# Side-chain substitutions in a nanobody against CutA

The target is Protein CutA from Passeriformes: MRAAWAALSLLLLPGLGRRAPPMATAQGTALGTAGDTARDTAGDKGDTGGSPGYVPGSVSAAFVTCPNQSVATELARALVQQRLAACVNIVPGITSVYTWQGKLEEDSEVLLMIKTRSSRVPELTEYVRSHHPYEVPEVVALPVAQGNPPYLRWVGDSVSP

The starting nanobody, numbered sequentially along its chain, is: QVQLQESGGGLVQAGGSLRLSCAASGRTDSVRIMGWFRQAPGKEREFVAAVFTRLDLTYYADSVKGRFTISRDNAKNTVFLQMNSLKPEDTAVYYCAGLVAPGPGGRPGGIAYWGKGTQVTVSS

Predicted starting complex, target first:
């Protein structure tokens, strides 16, 4: 249990420094296309609400913690590819602080910030639960009250209803 | 609550190939990482390769990269280690391992389960 568990658990540690960095060319090609689509829908100006044309709470930001960058990247790609999310920001270098069995613990992890339709959060949650290396992964969602209307429209349009 | 059974070990000449299998039974849905370790006589057990059971992610020790391939068959709860271009220094007992991380948010890490091991001997 002890020594052998330690070796396997290294796969859950953040910054498995022996992995090659992502190829730069893949990152450079994706950014230009998505932005143009969102801007084409920005013409709605007459609404006096805080986010014209946006229904408060119809978009959510969901948060998922991952043990390392590799898990975070694989989950983020899958969520976007399956149209369960419009965009996933991957935030490395977080510290998770908690008490376990009376002892204060600190873990280095990676955070996903997921922008999606609120109506898809239950399916997104189930996808994460069934694929995450933790049996009980952290999945928490917050409804978006307001924001940039053409961006919020793009989020809705990018996710399957 | 998880049992692991290795098979496929044996004697092979240097440069040859061998395929190990590890079948999981019991609470297999809880096992989220499976992998292989090896132990040569007089040495500590060392990591060889691992695969996530629910994600398309694999890891390899530097000493086996390019020669070994880990894979899984989801329907059979089985993990395979294809070992090509075998060298005498690959001679060891190969152990299958499975990791379960059952606590909320993965706290406090996980529990490892081990197979009994299968002998691989590479002759010159």
């Amino acid at each position: 249990m002890r020594a052998a568990w330690a070796a396997l658990s290294l796969l859950l540690l953040p910054g498995l420094g022996r992995r090659a960095p992502p190829m730069a060319t893949a990152q450079g090609t994706a950014l230009g296309t998505a932005g143009d689509t969102a801007r084409d829908t920005a013409g709605d100006k007459g609404d006096t609400g805080g986010s014209p044309g946006y229904v408060p709470g119809s978009v959510s930001a969901a948060f998922v913690t991952c043990p390392n960058q590799s898990v975070a990247t694989e989950l983020a790609r899958a969520l976007v590819q399956q149209r369960l999310a419009a965009c996933v920001n991957i935030v490395p270098g977080i510290t998770s602080v908690y008490t376990w069995q009376g002892k204060l613990e600190e873990d280095s992890e990676v955070l996903l910030m997921i922008k999606t339709r609120s109506s898809r959060v239950p399916e997104l949650t189930e996808y994460v639960r069934s694929h995450h290396p933790y049996e009980v992964p952290e999945v928490v969602a917050l409804p978006v009250a307001q924001g940039n209307p053409p961006y919020l429209r793009w989020v809705g349009d990018s996710v399957s209803p | 609550q998880v049992q692991l059974q290795e098979s496929g070990g044996g004697l092979v000449q240097a440069g040859g190939s061998l395929r190990l299998s590890c079948a999981a039974s019991g609470r297999t849905d809880s096992v989220r990482i499976m992998g292989w370790f090896r132990q040569a006589p007089g040495k500590e057990r060392e990591f060889v390769a691992a695969v996530f059971t629910r994600l398309d992610l694999t890891y390899y020790a530097d000493s086996v990269k390019g020669r070994f391939t880990i894979s899984r068959d989801n329907a059979k709860n089985t993990v395979f280690l294809q070992m090509n271009s075998l060298k005498p220094e690959d001679t060891a007992v190969y152990y299958c391992a499975g990791l379960v991380a059952p606590g909320p948010g993965g706290r406090p890490g996980g529990i490892a389960y081990w197979g009994k091991g299968t002998q691989v001997t590479v002759s010159s």

Every structure and binding outcome here is a computational prediction, not a measurement.

## CDR1 and CDR2

The first variant puts glycine in place of the nanobody's Arg32, tyrosine in place of both Phe52 and Arg54, and leucine in place of Asp56. Computed binding goes down sharply from the starting design, which is the reference. There, Arg32 hydrogen-bonds to the target backbone at Arg129 and His132, Arg54 does so at Ser130, and Phe52 rests against target Val71 and Pro133. Losing the arginines may unfasten these loops, but the variant cannot be placed reliably on the target.

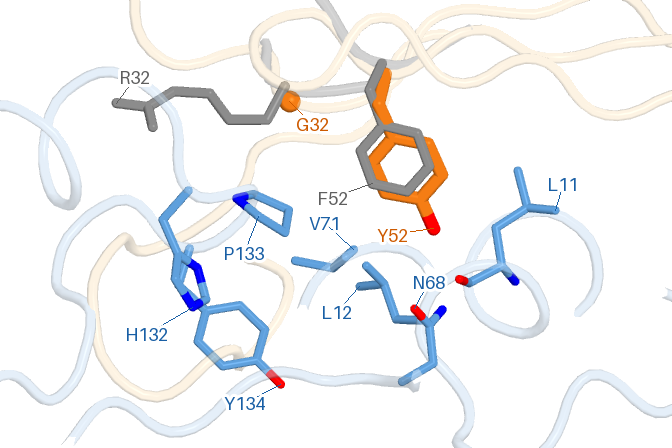
Tyrosine in place of Phe52 and glycine in place of Arg32, overlaid on the reference pose near target Val71, His132 and Pro133, with old side chains gray, new ones orange and target residues blue. In every panel, a dashed line is a polar contact in that particular model; the description keeps to bonds found in a majority of the models.

With aspartate in place of Ser30, asparagine in place of Phe52, tyrosine in place of Arg54 and arginine in place of Tyr59, the nanobody is a far poorer predicted binder. Its position is again uncertain. Polar replacements probably suit neither the nonpolar surface under Phe52 nor Tyr59's site against target Leu11 and Arg19, where another arginine could be repelled.

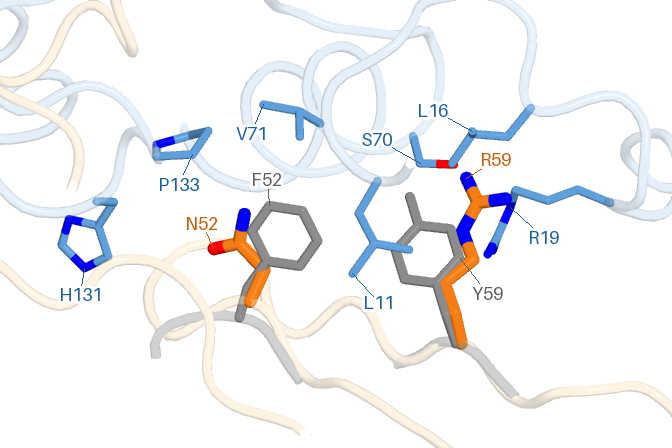
Arginine in place of Tyr59 and asparagine in place of Phe52, overlaid on the reference pose near target Leu11, Arg19 and Val71.

## CDR3 and its neighbouring loops

Asparagine in place of Arg107, together with glutamate in place of Gly110, underperforms severely in silico. The reference's Arg107 lies against target Tyr98 and Trp100 and forms salt bridges with target Asp107, Glu109 and Glu138, while Gly110 only grazes target Trp5. No dependable complex emerges for the variant, but asparagine is plausibly too short to match the arginine's reach.

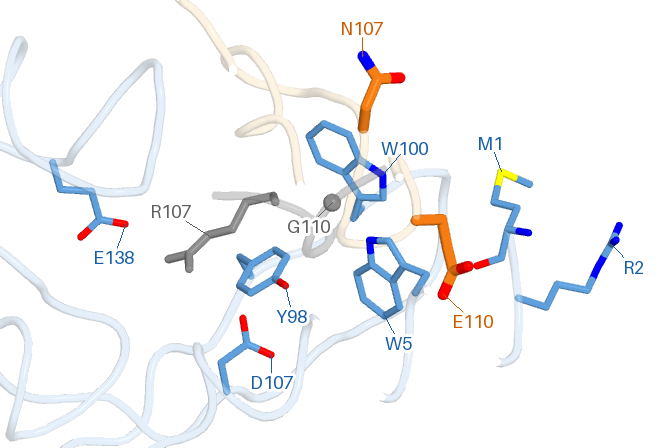
Asparagine in place of Arg107 and glutamate in place of Gly110, overlaid on the reference pose near target Trp5, Tyr98 and Asp107.

Next come valine in place of Ile33 and asparagine in place of Leu99, and computed binding goes down steeply. The original side chains cover a hydrophobic target helix, Ile33 at Leu11 and Leu12, and Leu99 at Trp5, Leu8 and Leu12. Shortening one and making the other polar probably weakens that cover, although the new contacts cannot be read with confidence.

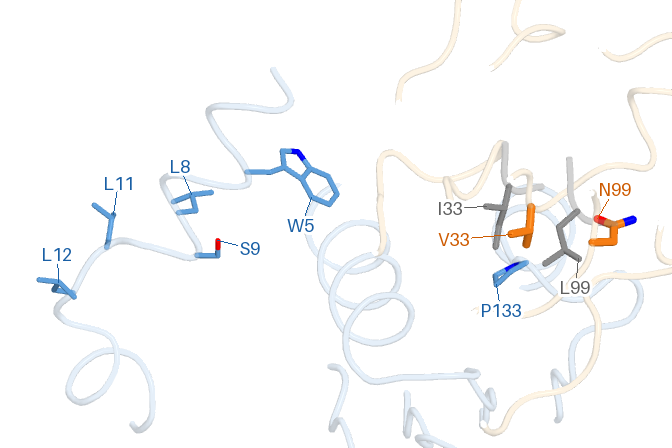
Asparagine in place of Leu99 and valine in place of Ile33, beside target Trp5, Leu8, Leu11 and Leu12.

Glycine in place of Asp56 and phenylalanine in place of Gly106 make a much poorer predicted binder. Gly106 originally brushes target Tyr134 and Val136, and a ring there may crowd the loop, while glycine at 56 may loosen CDR2. Without a trustworthy arrangement of the chains, both ideas remain guesses.

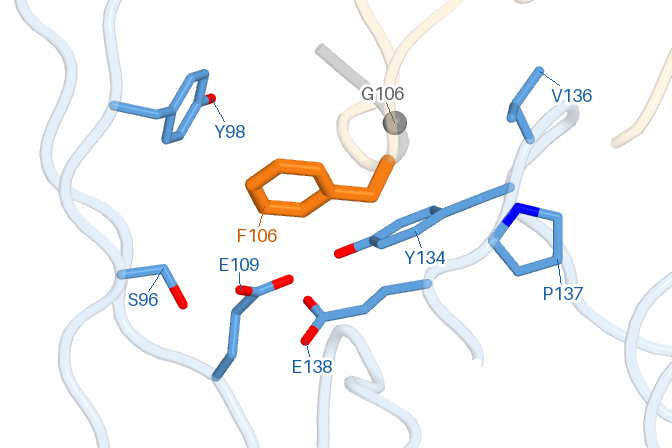
Phenylalanine in place of Gly106, near target Tyr98, Tyr134 and Val136.

Proline in place of Asp56, on its own, outperforms the starting design in silico and becomes the reference. The aspartate sits close to target Glu74, a like charge, whereas proline packs against that residue. Relief of repulsion is a likely benefit, perhaps helped by a stiffer loop, even though Leu55 loses target Glu74 and Leu99 loses target Trp5. Leucine and glycine also remove the charge in earlier variants, but accompanying substitutions may mask any gain.

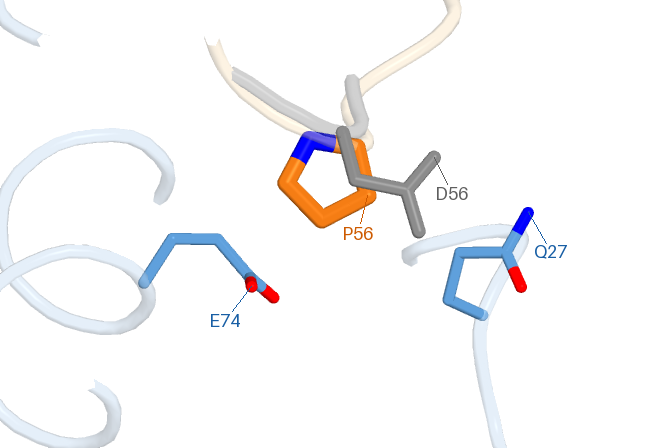
Proline in place of Asp56, with target Gln27 and Glu74.

With leucine in place of Ala101 and serine in place of Pro108, computed binding goes up, and both join the reference. Leu101 keeps alanine's contact with target Tyr134 and its backbone hydrogen bond to Glu135, while also reaching target Leu12 and Pro133. Ser108 stays against target Trp100 and adds hydrogen bonds to target Tyr98 and Glu105. Nearby, the nanobody's Arg107 trades its aromatic packing for target Leu12 and the backbone of Pro67. Fuller hydrophobic packing, the new hydroxyl or both could explain the gain.

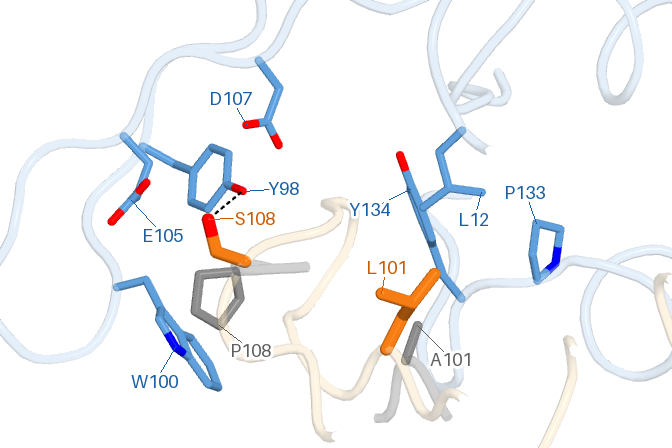
Leucine in place of Ala101 and serine in place of Pro108, among target Leu12, Tyr98, Glu105 and Tyr134.

The next variant carries histidine in place of Pro56, isoleucine in place of Leu99, and tryptophan in place of both Pro104 and Ile111. It underperforms heavily in silico. His56 lacks proline's backbone hydrogen bond to target Ala20 and hardly meets Glu74, while Ile99 gives up target Trp5 and Leu8. Position 104 exchanges target Trp100 and Val136 for Tyr98, and Trp111 merely skims target Leu11. The whole nanobody shifts, and its framework Phe37 leaves target Ala7 and Leu8, suggesting that the new shapes disturb the fit well beyond their own sites.

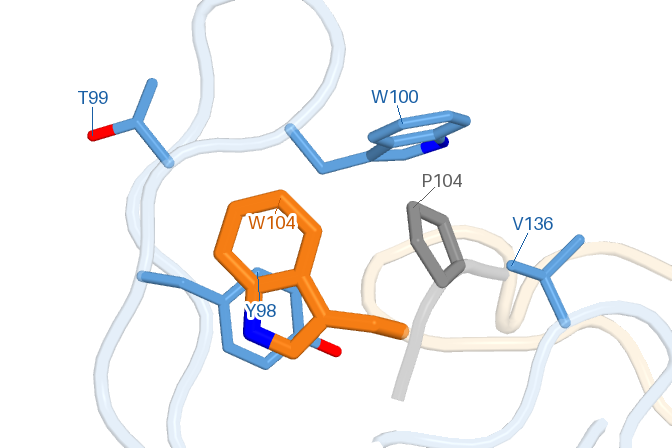
Tryptophan in place of Pro104, near target Tyr98, Trp100 and Val136.

## Framework position 59 and the loops

Histidine in place of Tyr59 and threonine in place of Gly103 leave computed binding about level, so neither is kept. His59 retains target Leu11 but loses Leu16 and Gly17. Thr103 gains packing against target Tyr98 and Trp100 and hydrogen-bonds to the latter, while the nanobody's Ser108 loses its packing against those rings. The gains and losses may simply cancel.

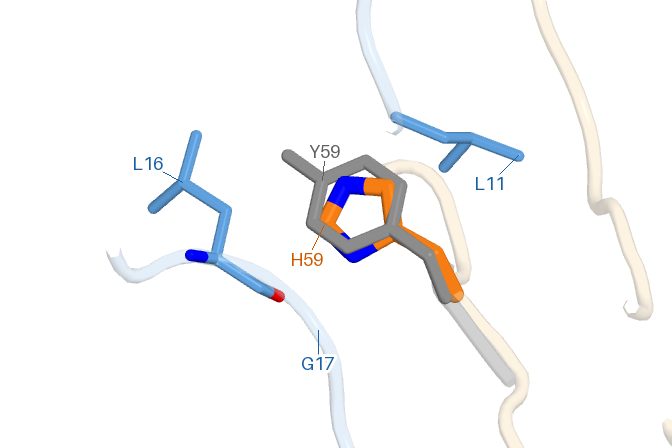
Histidine in place of Tyr59, beside target Leu11, Leu16 and Gly17.

Another variant combines alanine in place of Ser30, isoleucine in place of both Tyr59 and Leu101, and lysine in place of Gly110. It is a better predicted binder and becomes the reference. Ala30 gives up a hydrogen bond to target Glu135, Ile59 keeps target Leu11 and Gly17, and Ile101 keeps target Leu12 and Tyr134 but not Pro133. Lys110 newly meets target Ser9. The unchanged Pro102 settles against target Trp100 and makes backbone hydrogen bonds to Glu135 and Val136, as the nanobody's Gly105 releases Val136. This reseating of CDR3 may be the benefit, but no single substitution can be credited.

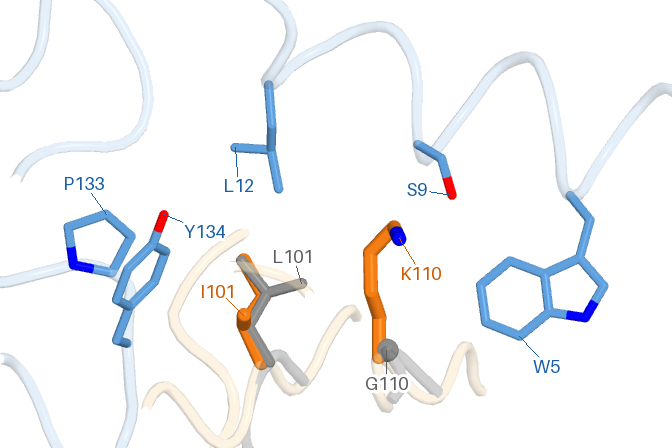
Isoleucine in place of Leu101 and lysine in place of Gly110, near target Ser9, Leu12 and Tyr134.

Leucine in place of both Phe52 and Arg54, glutamate in place of Ile59 and methionine in place of Ser108 send computed binding far down. Leu52 loses target Pro133 and scarcely reaches Val71, while Glu59 sets a charge against hydrophobic target Leu11. Leu54 and Met108 still touch the target, but the hydrogen bonds to its Ser130, Tyr98 and Glu105 are gone. Nonpolar contact seems a poor replacement for those bonds, though the individual costs cannot be separated.

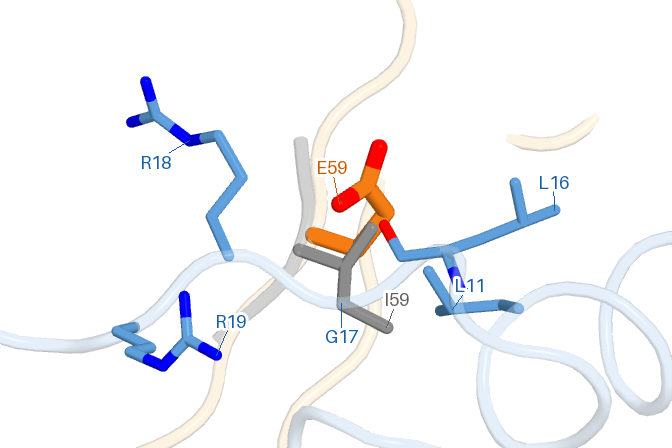
Glutamate in place of Ile59, near target Leu11, Gly17 and Arg19.

## The target surface around Val71 and Pro133

A variant with serine in place of Ala30, alanine in place of Leu55, valine in place of Leu57 and tyrosine in place of Gly109 is a far poorer predicted binder. In the reference, Leu55 covers target Val71, Leu75 and His131, and Leu57 covers target Ser70, Val71 and Glu74. Smaller side chains may leave gaps there, and tyrosine may not fit where glycine skirts target Trp100. The modelled complex is too uncertain to decide.

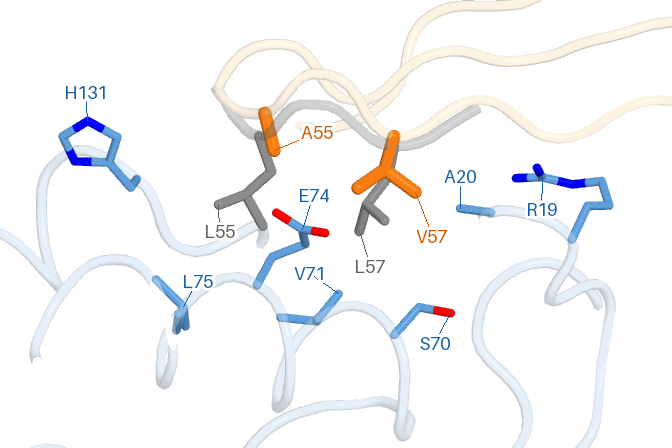
Valine in place of Leu57 and alanine in place of Leu55, overlaid on the reference pose near target Ser70, Val71 and Leu75.

When the only substitution is glutamine in place of Arg32, computed binding goes down markedly. Glutamine still lies against target Pro133 but makes no hydrogen bond to the target backbone at Arg129 or His132. The nanobody's Arg54 switches from target Ser130 to His132, and Pro102 loses its backbone pairing. Arginine's long, charged side chain therefore appears to anchor more than its own loop.

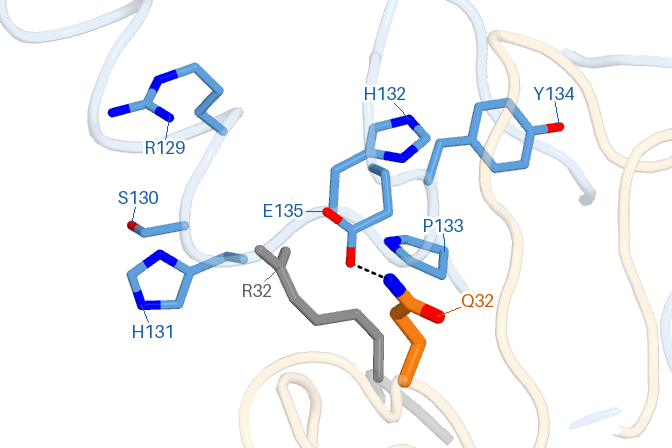
Glutamine in place of Arg32, beside target Arg129, His132 and Pro133.

Phenylalanine in place of Leu55 underperforms the reference in silico. The ring keeps leucine's contacts with target Val71, Leu75 and His131 and adds Glu74, so the contacts alone do not explain the decline. Leucine's shape may simply fit better.

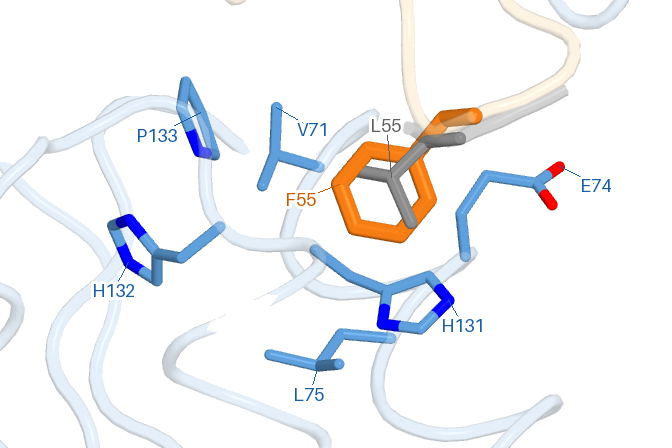
Phenylalanine in place of Leu55, among target Val71, Glu74, Leu75 and His131.

Leucine in place of Pro102 gives a poorer predicted binder. Proline's packing against target Trp100 and its backbone hydrogen bonds to Glu135 and Val136 fade to glancing contact. The nanobody's Arg107 gains a salt bridge with target Asp107 but loses target Leu12 and its hydrogen bond to Pro67. The proline ring probably holds CDR3 in a shape that matches the target backbone.

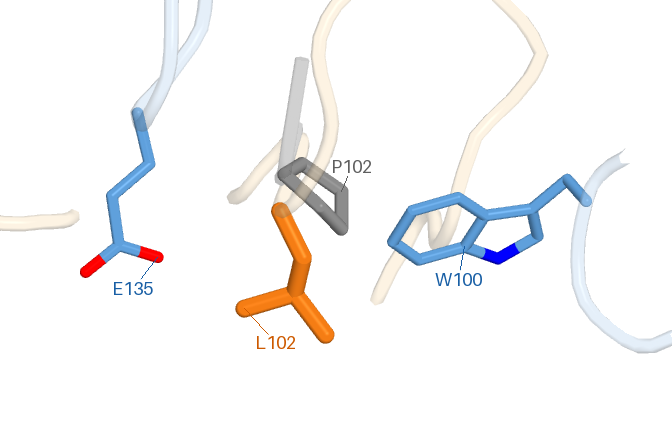
Leucine in place of Pro102, near target Trp100 and Glu135.

## The whole interface

The best design carries Ala30, Pro56, Ile59, Ile101, Ser108 and Lys110, and is a far better predicted binder than the starting nanobody. Its sequence is: QVQLQESGGGLVQAGGSLRLSCAASGRTDAVRIMGWFRQAPGKEREFVAAVFTRLPLTIYADSVKGRFTISRDNAKNTVFLQMNSLKPEDTAVYYCAGLVIPGPGGRSGKIAYWGKGTQVTVSS

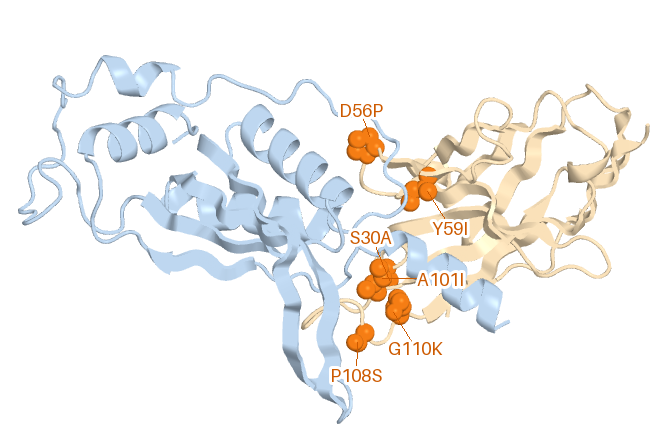
The final complex, with the target pale blue, the nanobody pale orange and side chains that differ from the start as orange spheres.

Against CutA, the predictions favor arginine at nanobody position 32 to bond with the target backbone, leucine over phenylalanine at 55, proline over aspartate at 56 beside target Glu74, and proline at 102 to support backbone pairing. Single substitutions back each of these preferences.

Less directly, they favor hydrophobic cover from Phe52 and Leu57 around target Val71, and from Phe37, Ile59, Leu99 and Ile101 along the target helix bearing Leu8, Leu11 and Leu12. Hydrogen-bonding side chains appear to suit the other main sites: arginine at nanobody positions 54 and 107, and serine at 108. The predictions discourage combinations that remove these polar groups, shrink or polarize the residues at 52, 55, 57 and 99, or put large aromatic rings in place of CDR3's glycines and prolines.